A minibinder against ribosome-recycling factor

The surface that this binder covers on ribosome-recycling factor from Kineococcus radiotolerans is made of short strands joined by a turn, a small stretch of helix and a neighbouring loop. It carries a mixture of aromatic, aliphatic and polar side chains.

Target sequence: MIDDTLLEAEEKMEKAIEVAKGDFGAIRTGRANAAMFHKIMVDYYGAPTPLQQLASFQIPEARSVLITPFDRAAMSEIEKALRNSDLGVNPGNDGNVIRIVLPQLTEERRKDYIKIARTKAEDARVSLRNVRRRAKEELDRIVKDGEAGEDEVGRAEKELEAVTKKHVDAIDELLKNKEAELLAV

Starting binder, a helical design of 91 residues: PSPEEEKERLRRRHARLRERMGREVREAIARGEDPEEIRRLLQEFQEEHLEMLGNAVVFSGEDYGEQLKAFGSLYKELREELREYERRRRQ

In silico complex, binder last:
């Protein structure tokens, strides 16, 4: 009852953290990372296939990406998908490896991405607060129905507040790291 | 289990999935099922195969390429069979 309520709340909060991590990963920075390419779809033998599944990625320099297809037959379709993406890149290849260079972010674009990051963090905080609220409502129902004592539920409410704060702090740290990443170039 | 034994086990799992895909799609065509349902079935197999491959942490890039090629070749064959089936139904 109470233990299940707290366990479910923490599981939902962990899921909210994972969503926030995905949202932050999707925000392009001046530095390359593999997550930027994960949602690009490639026509592989007629099947739309995520680029992440078709190639390995190396990042030898901050804005340079080397993409090595697992199957060389996919080379031209991978290039085509990269060119048609909204990354603003013109891929080159030497027959074995696809090379791209990300354009440098302007100060104005960096400010825009910071604003988006802050919005995503607030969305996550709202989600965490909603999980807390629903768990609190369940704890109140348990007391009202006589299924547990007020002291026991009171301790559970303190634990719920602590778990919520832990996850809000995690969101704040993720945002701080993303802002630093965007400001670094 | 050794890394080579684990790789062989995973290869067999991927092969069995591809065998199931080929059988089920061809049987659905033979039964005269709705082409949209057969397209959905193909997509479900693709999603399952890619998920299984993404979880194969012991695979090298060469192992990945091997499984991708085997899947892609079968997928192309089945799409062509589905296209021919659709054409015959419209006539």
């Amino acid at each position: 009852m109470i233990d299940d309520t707290l366990l479910e709340a923490e599981e939902k909060m962990e899921k909210a953290i994972e969503v926030a991590k995905g949202d932050f990963g999707a925000i392009r920075t001046g530095r390359a990372n593999a997550a930027m390419f994960h949602k690009i779809m490639v026509d592989y033998y007629g099947a739309p296939t995520p680029l992440q599944q078709l190639a390995s990625f190396q990042i030898p320099e901050a804005r340079s990406v080397l993409i090595t297809p697992f199957d060389r037959a996919a080379m031209s379709e991978i290039e085509k998908a990269l060119r048609n993406s909204d990354l603003g890149v013109n891929p080159g290849n030497d027959g074995n490896v696809i090379r791209i260079v990300l354009p440098q972010l302007t100060e104005e674009r960096r400010k825009d991405y910071i604003k988006i990051a802050r919005t995503k963090a607030e969305d996550a905080r709202v989600s965490l607060r909603n999980v807390r609220r629903r768990a609190k409502e369940e704890l109140d129902r348990i007391v009202k129905d006589g299924e547990a004592g007020e002291d026991e539920v009171g301790r559970a409410e303190k634990e719920l507040e602590a778990v919520t704060k832990k996850h809000v702090d995690a969101i704040d740290e993720l945002l701080k790291n993303k802002e630093a990443e965007l400001l670094a170039v | 289990p050794s890394p080579e034994e684990e790789k062989e086990r995973l290869r067999r799992r991927h092969a069995r999935l591809r065998e199931r895909m080929g059988r089920e799609v061809r049987e659905a065509i033979a039964r005269g099922e709705d082409p949209e349902e057969i397209r959905r079935l193909l997509q479900e197999f693709q999603e399952e195969h890619l998920e299984m491959l993404g979880n194969a942490v012991v695979f090298s890039g060469e192992d990945y390429g091997e499984q991708l090629k085997a899947f892609g070749s079968l997928y192309k064959e089945l799409r062509e069979e589905l296209r021919e089936y659709e054409r015959r139904r419209r006539q």

All structures and all shifts in binding described here are computed, and none is confirmed by measurement. Each variant is made from the best design so far, called the incumbent, and compared with it. Target residues are labelled as such, and all others belong to the binder.

Q: The starting design has no reliable placement on the target, so R9 in helix 1 and H49 in helix 2 have no assignable contacts. In which direction do R9I and H49F push binding?

A: Upward, by prediction, and this variant becomes the incumbent. The binder now settles on the target, although neither new residue touches it steadily. The hydrophobic replacements may stabilize the binder's fold, but the contacts do not explain the gain, and neither mutation can be credited alone.

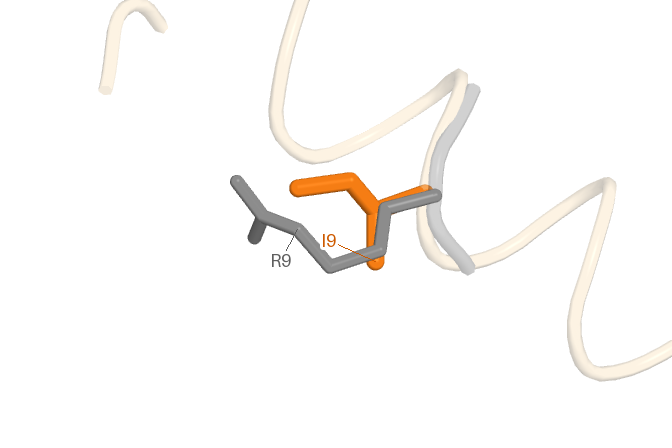
Close-up of R9I, with the old side chain gray and the new one orange; target residues, blue in these views, are too distant to appear here. These views use one predicted model apiece and draw its polar contacts as dashes; a bond that most other predictions lack is treated as absent in the text.

Q: L68 in helix 3 rests against target Y44, L54 and F70 and makes a backbone hydrogen bond to target Y44. Should L68W go into an affinity-maturation round?

A: No; it is predicted to undermine binding severely, so the incumbent stays. The variant has no dependable binding position. Tryptophan is probably too large for the hydrophobic niche that leucine occupies.

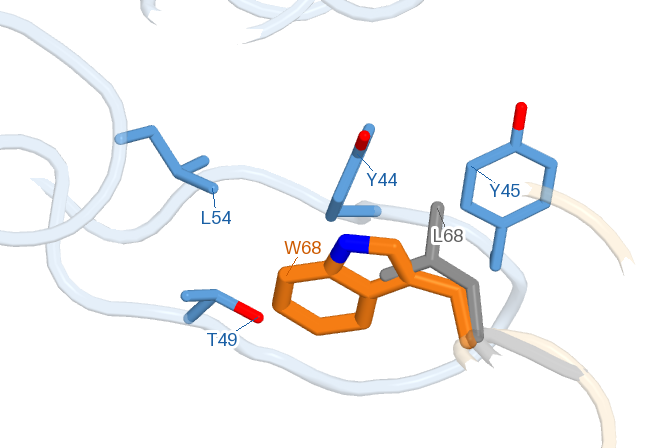
L68W with target Y44, Y45, T49 and L54, the old binder overlaid on the new pose.

Q: G54 in helix 2 just grazes target Q53. Does G54D make this a weaker binder?

A: Yes, a far weaker one in the prediction, and glycine is kept. No convincing complex is modelled. A likely reason is that the close approach to the target leaves little room for a charged side chain and its surrounding water.

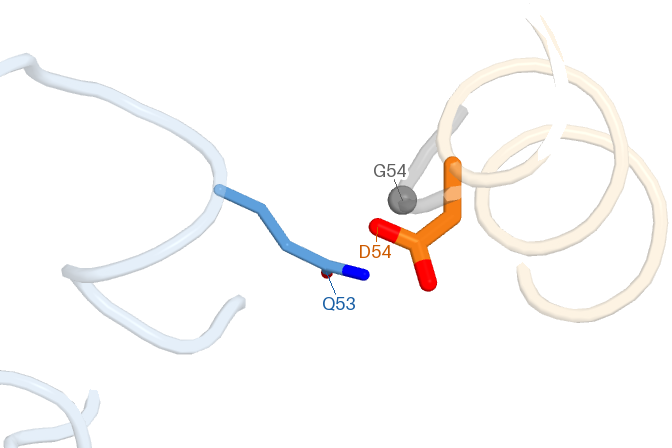
G54D with target Q53.

Q: Q46 in helix 2 hydrogen-bonds to the backbone of target P48. In helix 3, L68 sits among target Y44, L54 and F70, and S73 brushes target Y45. Will the target be bound less tightly after Q46T, L68W and S73Y?

A: Yes, much less tightly, as modelled, and the incumbent stands. The binder's placement becomes uncertain. L68W does this by itself, so the result says little about the other two mutations.

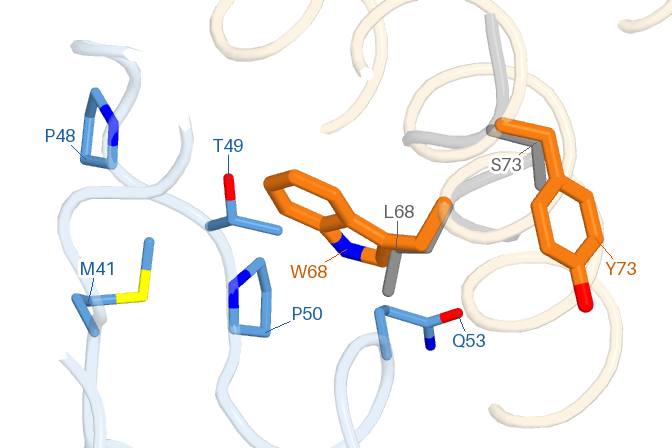
L68W and S73Y with target M41, P48, T49, P50 and Q53, the old binder overlaid on the new pose.

Q: Y75 in helix 3 lies against target A47. Is Y75R affinity-enhancing, affinity-reducing or neutral?

A: It is predicted to be affinity-reducing and is dropped. R75 still touches target A47 and adds hydrogen bonds to target T49 and the backbone of target Y44, while R79 also reaches target A47. However, Q46 loses its bond to target P48, L50 its packing against target T49, and L68 its bond to target Y44. The new bonds seem to come at the expense of the fit across both helices.

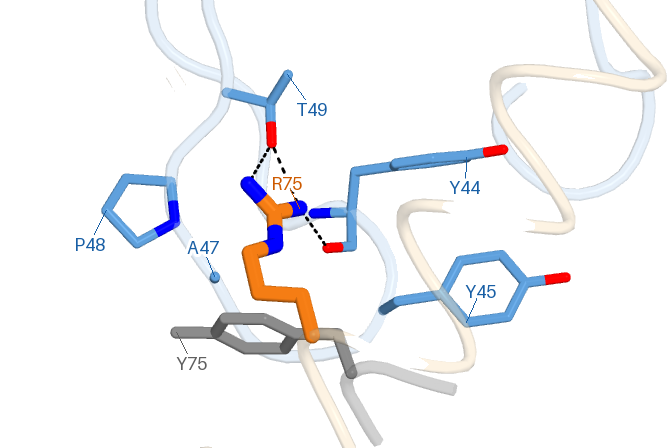
Y75R with target Y44, Y45, A47, P48 and T49.

Q: Along helix 3, K69 makes a backbone hydrogen bond to target Y44 and touches target D71, K76 leans on target Y45, and R79 bonds to the backbone of target G46. Is a variant with K69H, K76Y and R79M likely to gain or lose affinity?

A: It is expected to lose a great deal and is set aside. No reliable bound arrangement emerges. Removing three positive charges may matter, as may methionine's inability to donate a side-chain hydrogen bond, but the effects cannot be separated.

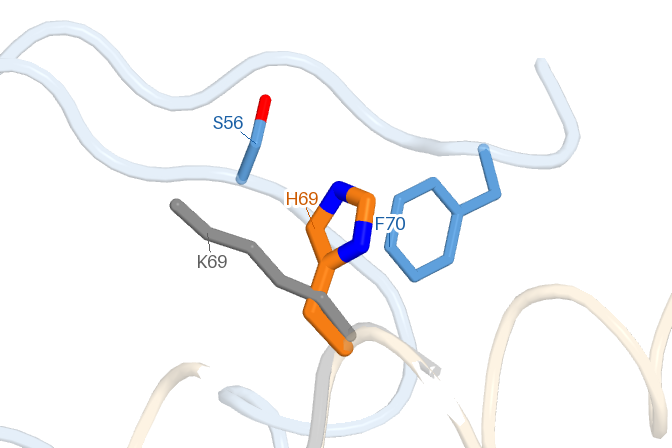
K69H with target S56 and F70, the old binder overlaid on the new pose.

Q: L50 in helix 2 presses against target T49 and Q53, with a backbone hydrogen bond to the latter. In which direction does L50N push binding?

A: Sharply downward, by prediction, so leucine stays. The binder no longer finds a definite position. Although both target partners are polar, leucine probably covers their carbon atoms in a way that asparagine cannot.

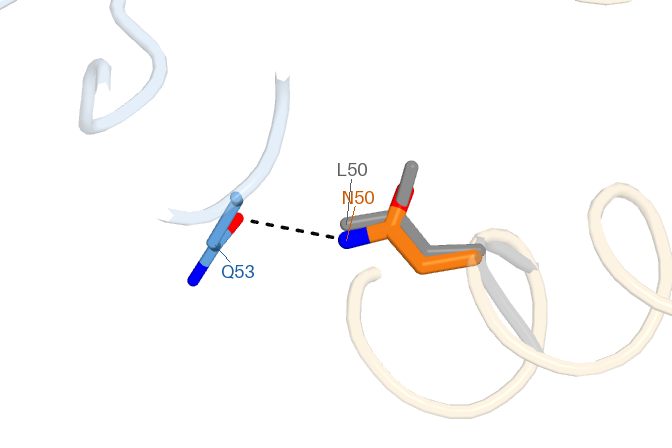
L50N with target Q53, the old binder overlaid on the new pose.

Q: R40 in helix 2 has no lasting target contact, and Y75 rests on target A47. Should R40E and Y75R go into an affinity-maturation round together?

A: No; the pair is predicted to weaken binding, and neither is kept. E40 makes no steady contact, while R75 again bonds to target Y44 and T49, with the same losses at Q46, L50 and L68. R79 again meets target A47, and K69 gains a salt bridge to target D71. The repeated pattern points to Y75R as the cause.

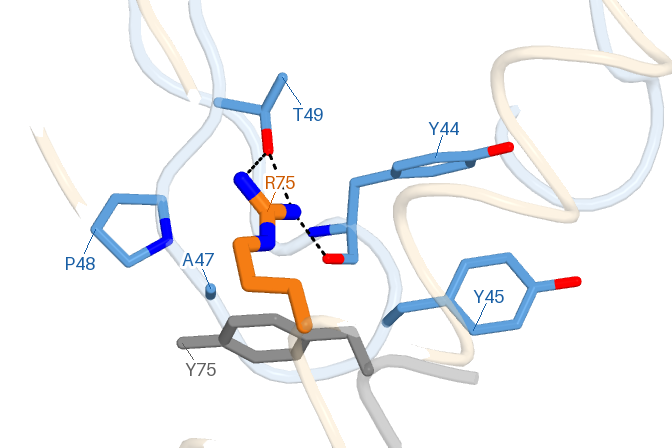
Y75R with target Y44, Y45, A47, P48 and T49.

Q: L68 occupies the niche formed by target Y44, L54 and F70. Does L68Y make this a weaker binder?

A: Yes, far weaker as computed, and the incumbent remains. The complex cannot be modelled with confidence. Tyrosine fares like tryptophan, suggesting that the niche suits a compact aliphatic side chain better than a bulky ring.

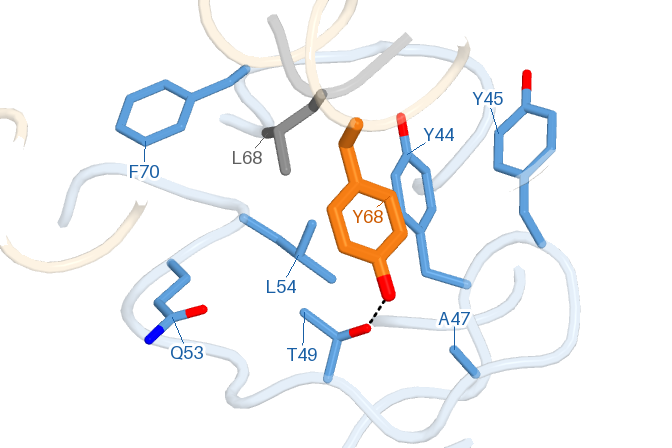
L68Y with target Y44, Y45, A47, T49, Q53, L54 and F70.

Q: Y64 in helix 3 lies against target F70. Will the target be bound less tightly after Y64R?

A: No, much more tightly according to the prediction, and this variant becomes the incumbent. R64 also lies against target F70, so the contacts alone do not explain the gain. Arginine's flexible chain and positive charge may suit the aromatic ring and the acidic target D71 beside it.

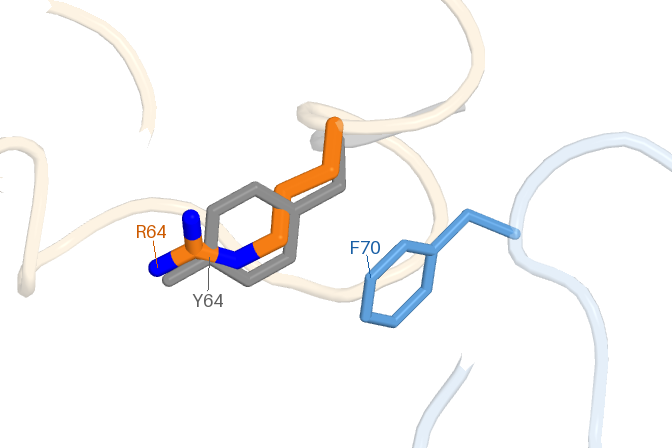
Y64R with target F70.

Q: G65 in helix 3 makes only glancing contact with target F70. Is G65D affinity-enhancing, affinity-reducing or neutral?

A: It is predicted to be strongly affinity-reducing and is discarded. The binder has no trustworthy placement. Glycine probably lets the helix approach the target's ring, where aspartate would add both bulk and a poorly accommodated charge.

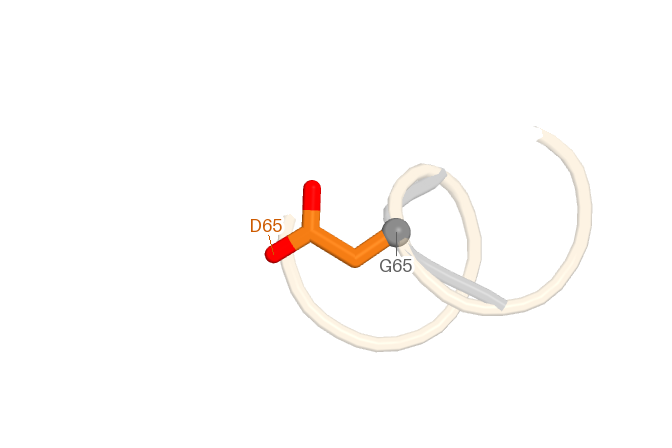
G65D, the old binder overlaid on the new pose, with no target residue near enough to draw.

Q: G65 skims target F70, L68 contacts target Y44, L54 and F70, and K76 touches target Y45. Is a variant with G65N, L68Y and K76I likely to gain or lose affinity?

A: A large loss is expected, and the incumbent holds. No clear binding mode remains. L68Y, already damaging alone, could account for this, leaving the roles of G65N and K76I unresolved.

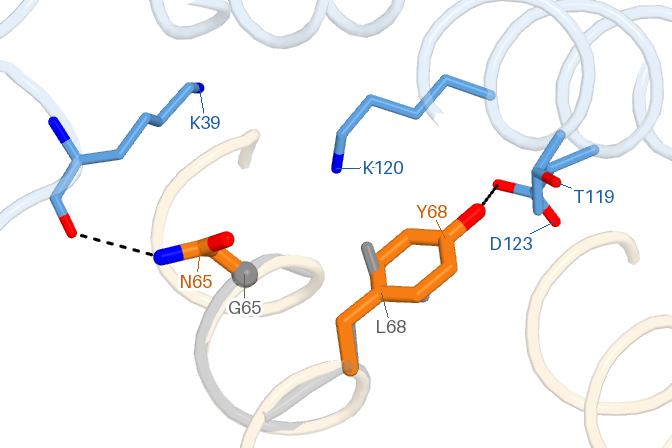
L68Y and G65N with target K39, T119, K120 and D123, the old binder overlaid on the new pose.

Q: P3 in helix 1 makes no persistent target contact, and G72 in helix 3 lightly meets target Y45. In which direction do P3E and G72A push binding?

A: Steeply downward in the prediction, so both are dropped. E3 does not engage the target, while A72 presses on target Y44 and Y45. L68 and K69 lose their backbone bonds to target Y44, and K76 loses its contact with target Y45. Even one methyl group may wedge the helix away, though an effect of P3E is not excluded.

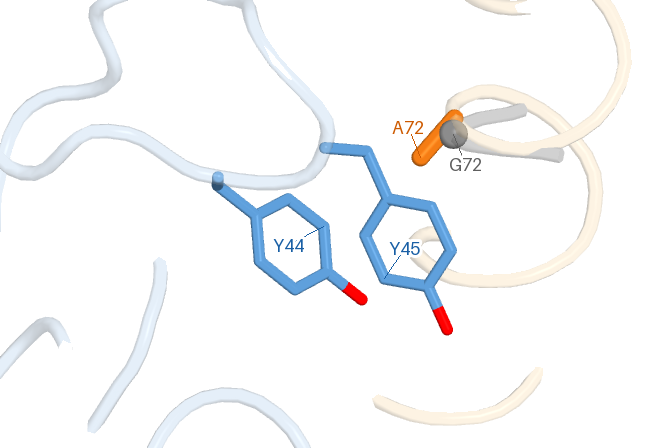
G72A with target Y44 and Y45.

Q: L50 covers target T49 and Q53, while target Y45 is grazed by S73 and contacted by K76. Should L50S, S73Y and K76M go into an affinity-maturation round?

A: No; together they are predicted to undermine binding badly, and none is kept. Y73 and M76 both rest on target Y45, and Y75 reaches target G46. S50 retains the backbone bond to target Q53 but loses leucine's packing, and Q46 loses its bond to target P48. The losses along helix 2 plausibly outweigh the additions along helix 3.

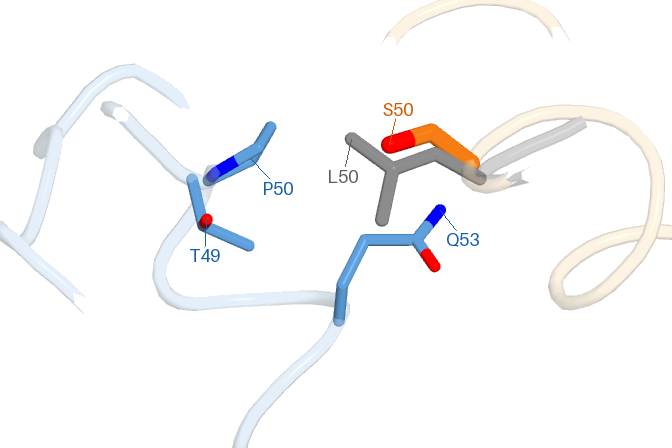
L50S with target T49, P50 and Q53.

Q: L50 both packs against target T49 and Q53 and makes a backbone bond to target Q53. Does L50Y make this a weaker binder?

A: Yes, weaker as modelled, so leucine is retained. Y50 keeps both packing contacts but loses the backbone bond. The bond from Q46 to target P48 and the contact of K69 with target D71 also disappear. The ring seems to replace leucine better than asparagine does, yet its bulk may displace the helix.

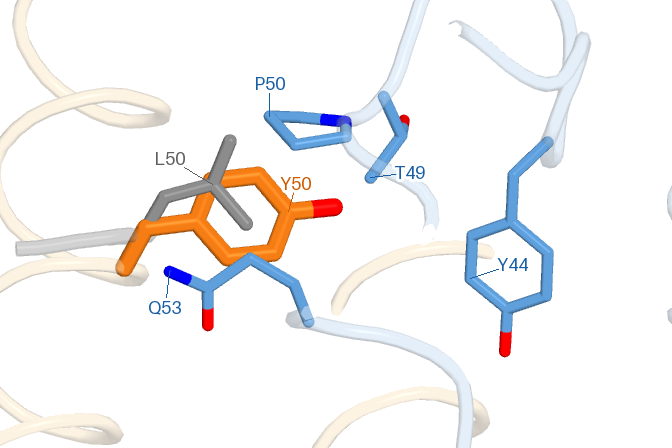
L50Y with target Y44, T49, P50 and Q53.

Q: L50 sits against target T49 and Q53, and G72 just reaches target Y45. Will the target be bound less tightly after L50S and G72V?

A: Yes, far less tightly by prediction, leaving the incumbent unchanged. The variant has no settled position on the target. Serine probably removes useful packing while valine crowds a tight approach, though neither is tested alone.

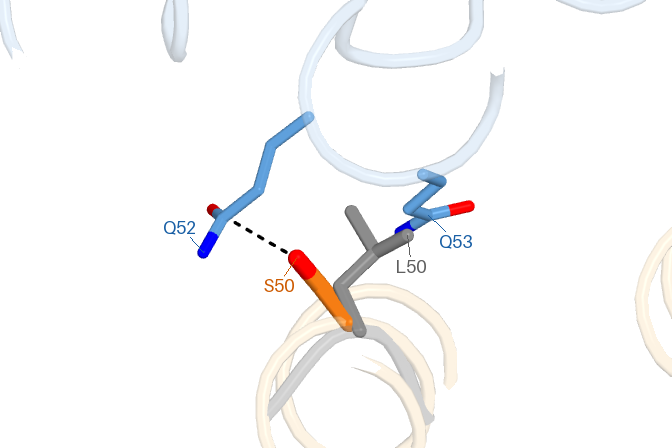
L50S with target Q52 and Q53, the old binder overlaid on the new pose.

Q: N55 in helix 2 has no steady partner on the target, K69 bonds to target Y44 and touches target D71, and K76 lies on target Y45. Is the combination of N55G, K69R and K76Y affinity-enhancing, affinity-reducing or neutral?

A: It is predicted to be slightly affinity-enhancing and becomes the incumbent. R69 keeps lysine's contacts and adds a salt bridge to target D71, Y76 rests on target Y45, and G55 has no lasting contact. The salt bridge and the aromatic pairing may each help, but neither is isolated. K76Y also appears in an earlier variant that fares very poorly, which suggests that its companions there mattered.

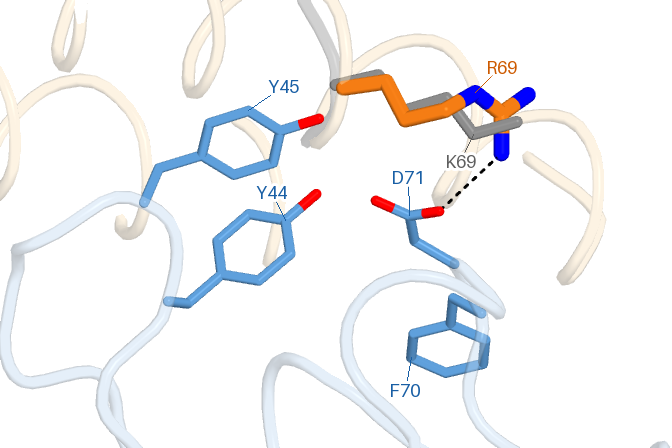
K69R with target Y44, Y45, F70 and D71.

Q: In helix 3, R64 contacts target F70, Y76 contacts target Y45, and R83 has no regular target partner. Is a variant with R64K, Y76F and R83K likely to gain or lose affinity?

A: Likely neither; predicted affinity roughly holds, and the incumbent stays. K64 and F76 keep the same partners, and K83 still has none. Unless opposing effects cancel, position 64 accepts either long cationic side chain and position 76 does not need the tyrosine hydroxyl.

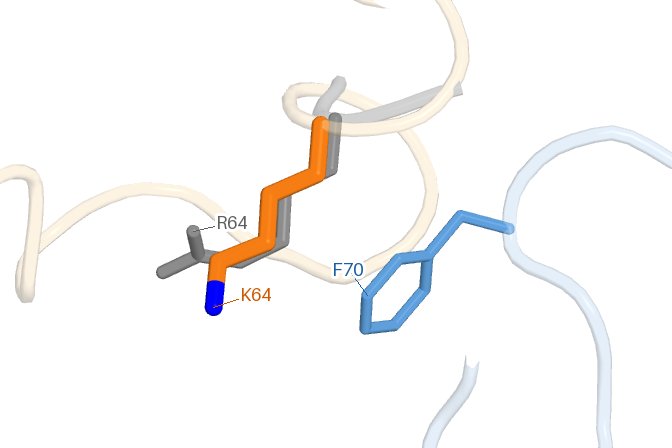
R64K with target F70.

The best design overall carries R9I, H49F, N55G, Y64R, K69R and K76Y. It is predicted to bind far better than the starting design, with moderate confidence in the modelled interface.

Final sequence: PSPEEEKEILRRRHARLRERMGREVREAIARGEDPEEIRRLLQEFQEEFLEMLGGAVVFSGEDRGEQLRAFGSLYYELREELREYERRRRQ

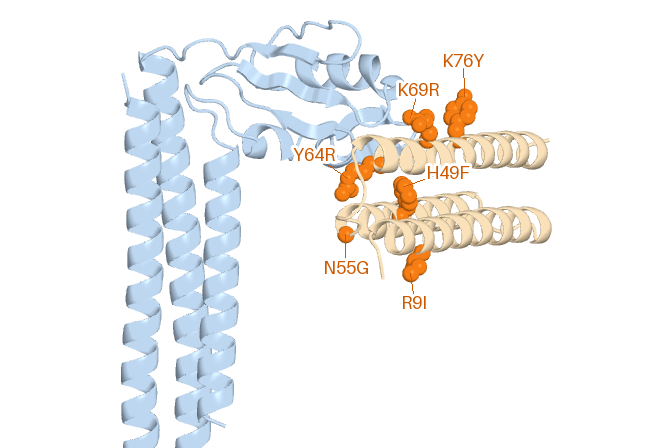
The whole final complex, with the target pale blue, the binder pale orange and the side chains that differ from the start as orange spheres.

The predictions favor a binder that lays helix 3 across target Y44, Y45 and F70. At its centre, position 68 calls for a compact aliphatic residue, with leucine fitting among target Y44, L54 and F70. Long cationic side chains suit position 64, against target F70, and position 69, where arginine pairs with target D71. Positions 68 and 69 also make backbone bonds to target Y44. Tyrosine is preferred to arginine at position 75, over target A47, and an aromatic ring at position 76 is compatible with target Y45. On helix 2, the favored arrangement has L50 covering target T49 and Q53, with Q46 touching target A47 and hydrogen-bonding to target T49 and the backbone of target P48.

The predictions disfavor bulky rings at position 68, small polar residues or tyrosine at position 50, and aspartate in place of G54 or G65. They also favor keeping G72, although that evidence comes only from combined mutations. Across these variants, added contacts do not pay when the bond from Q46 to target P48 or the backbone bonds to target Y44 are lost in exchange.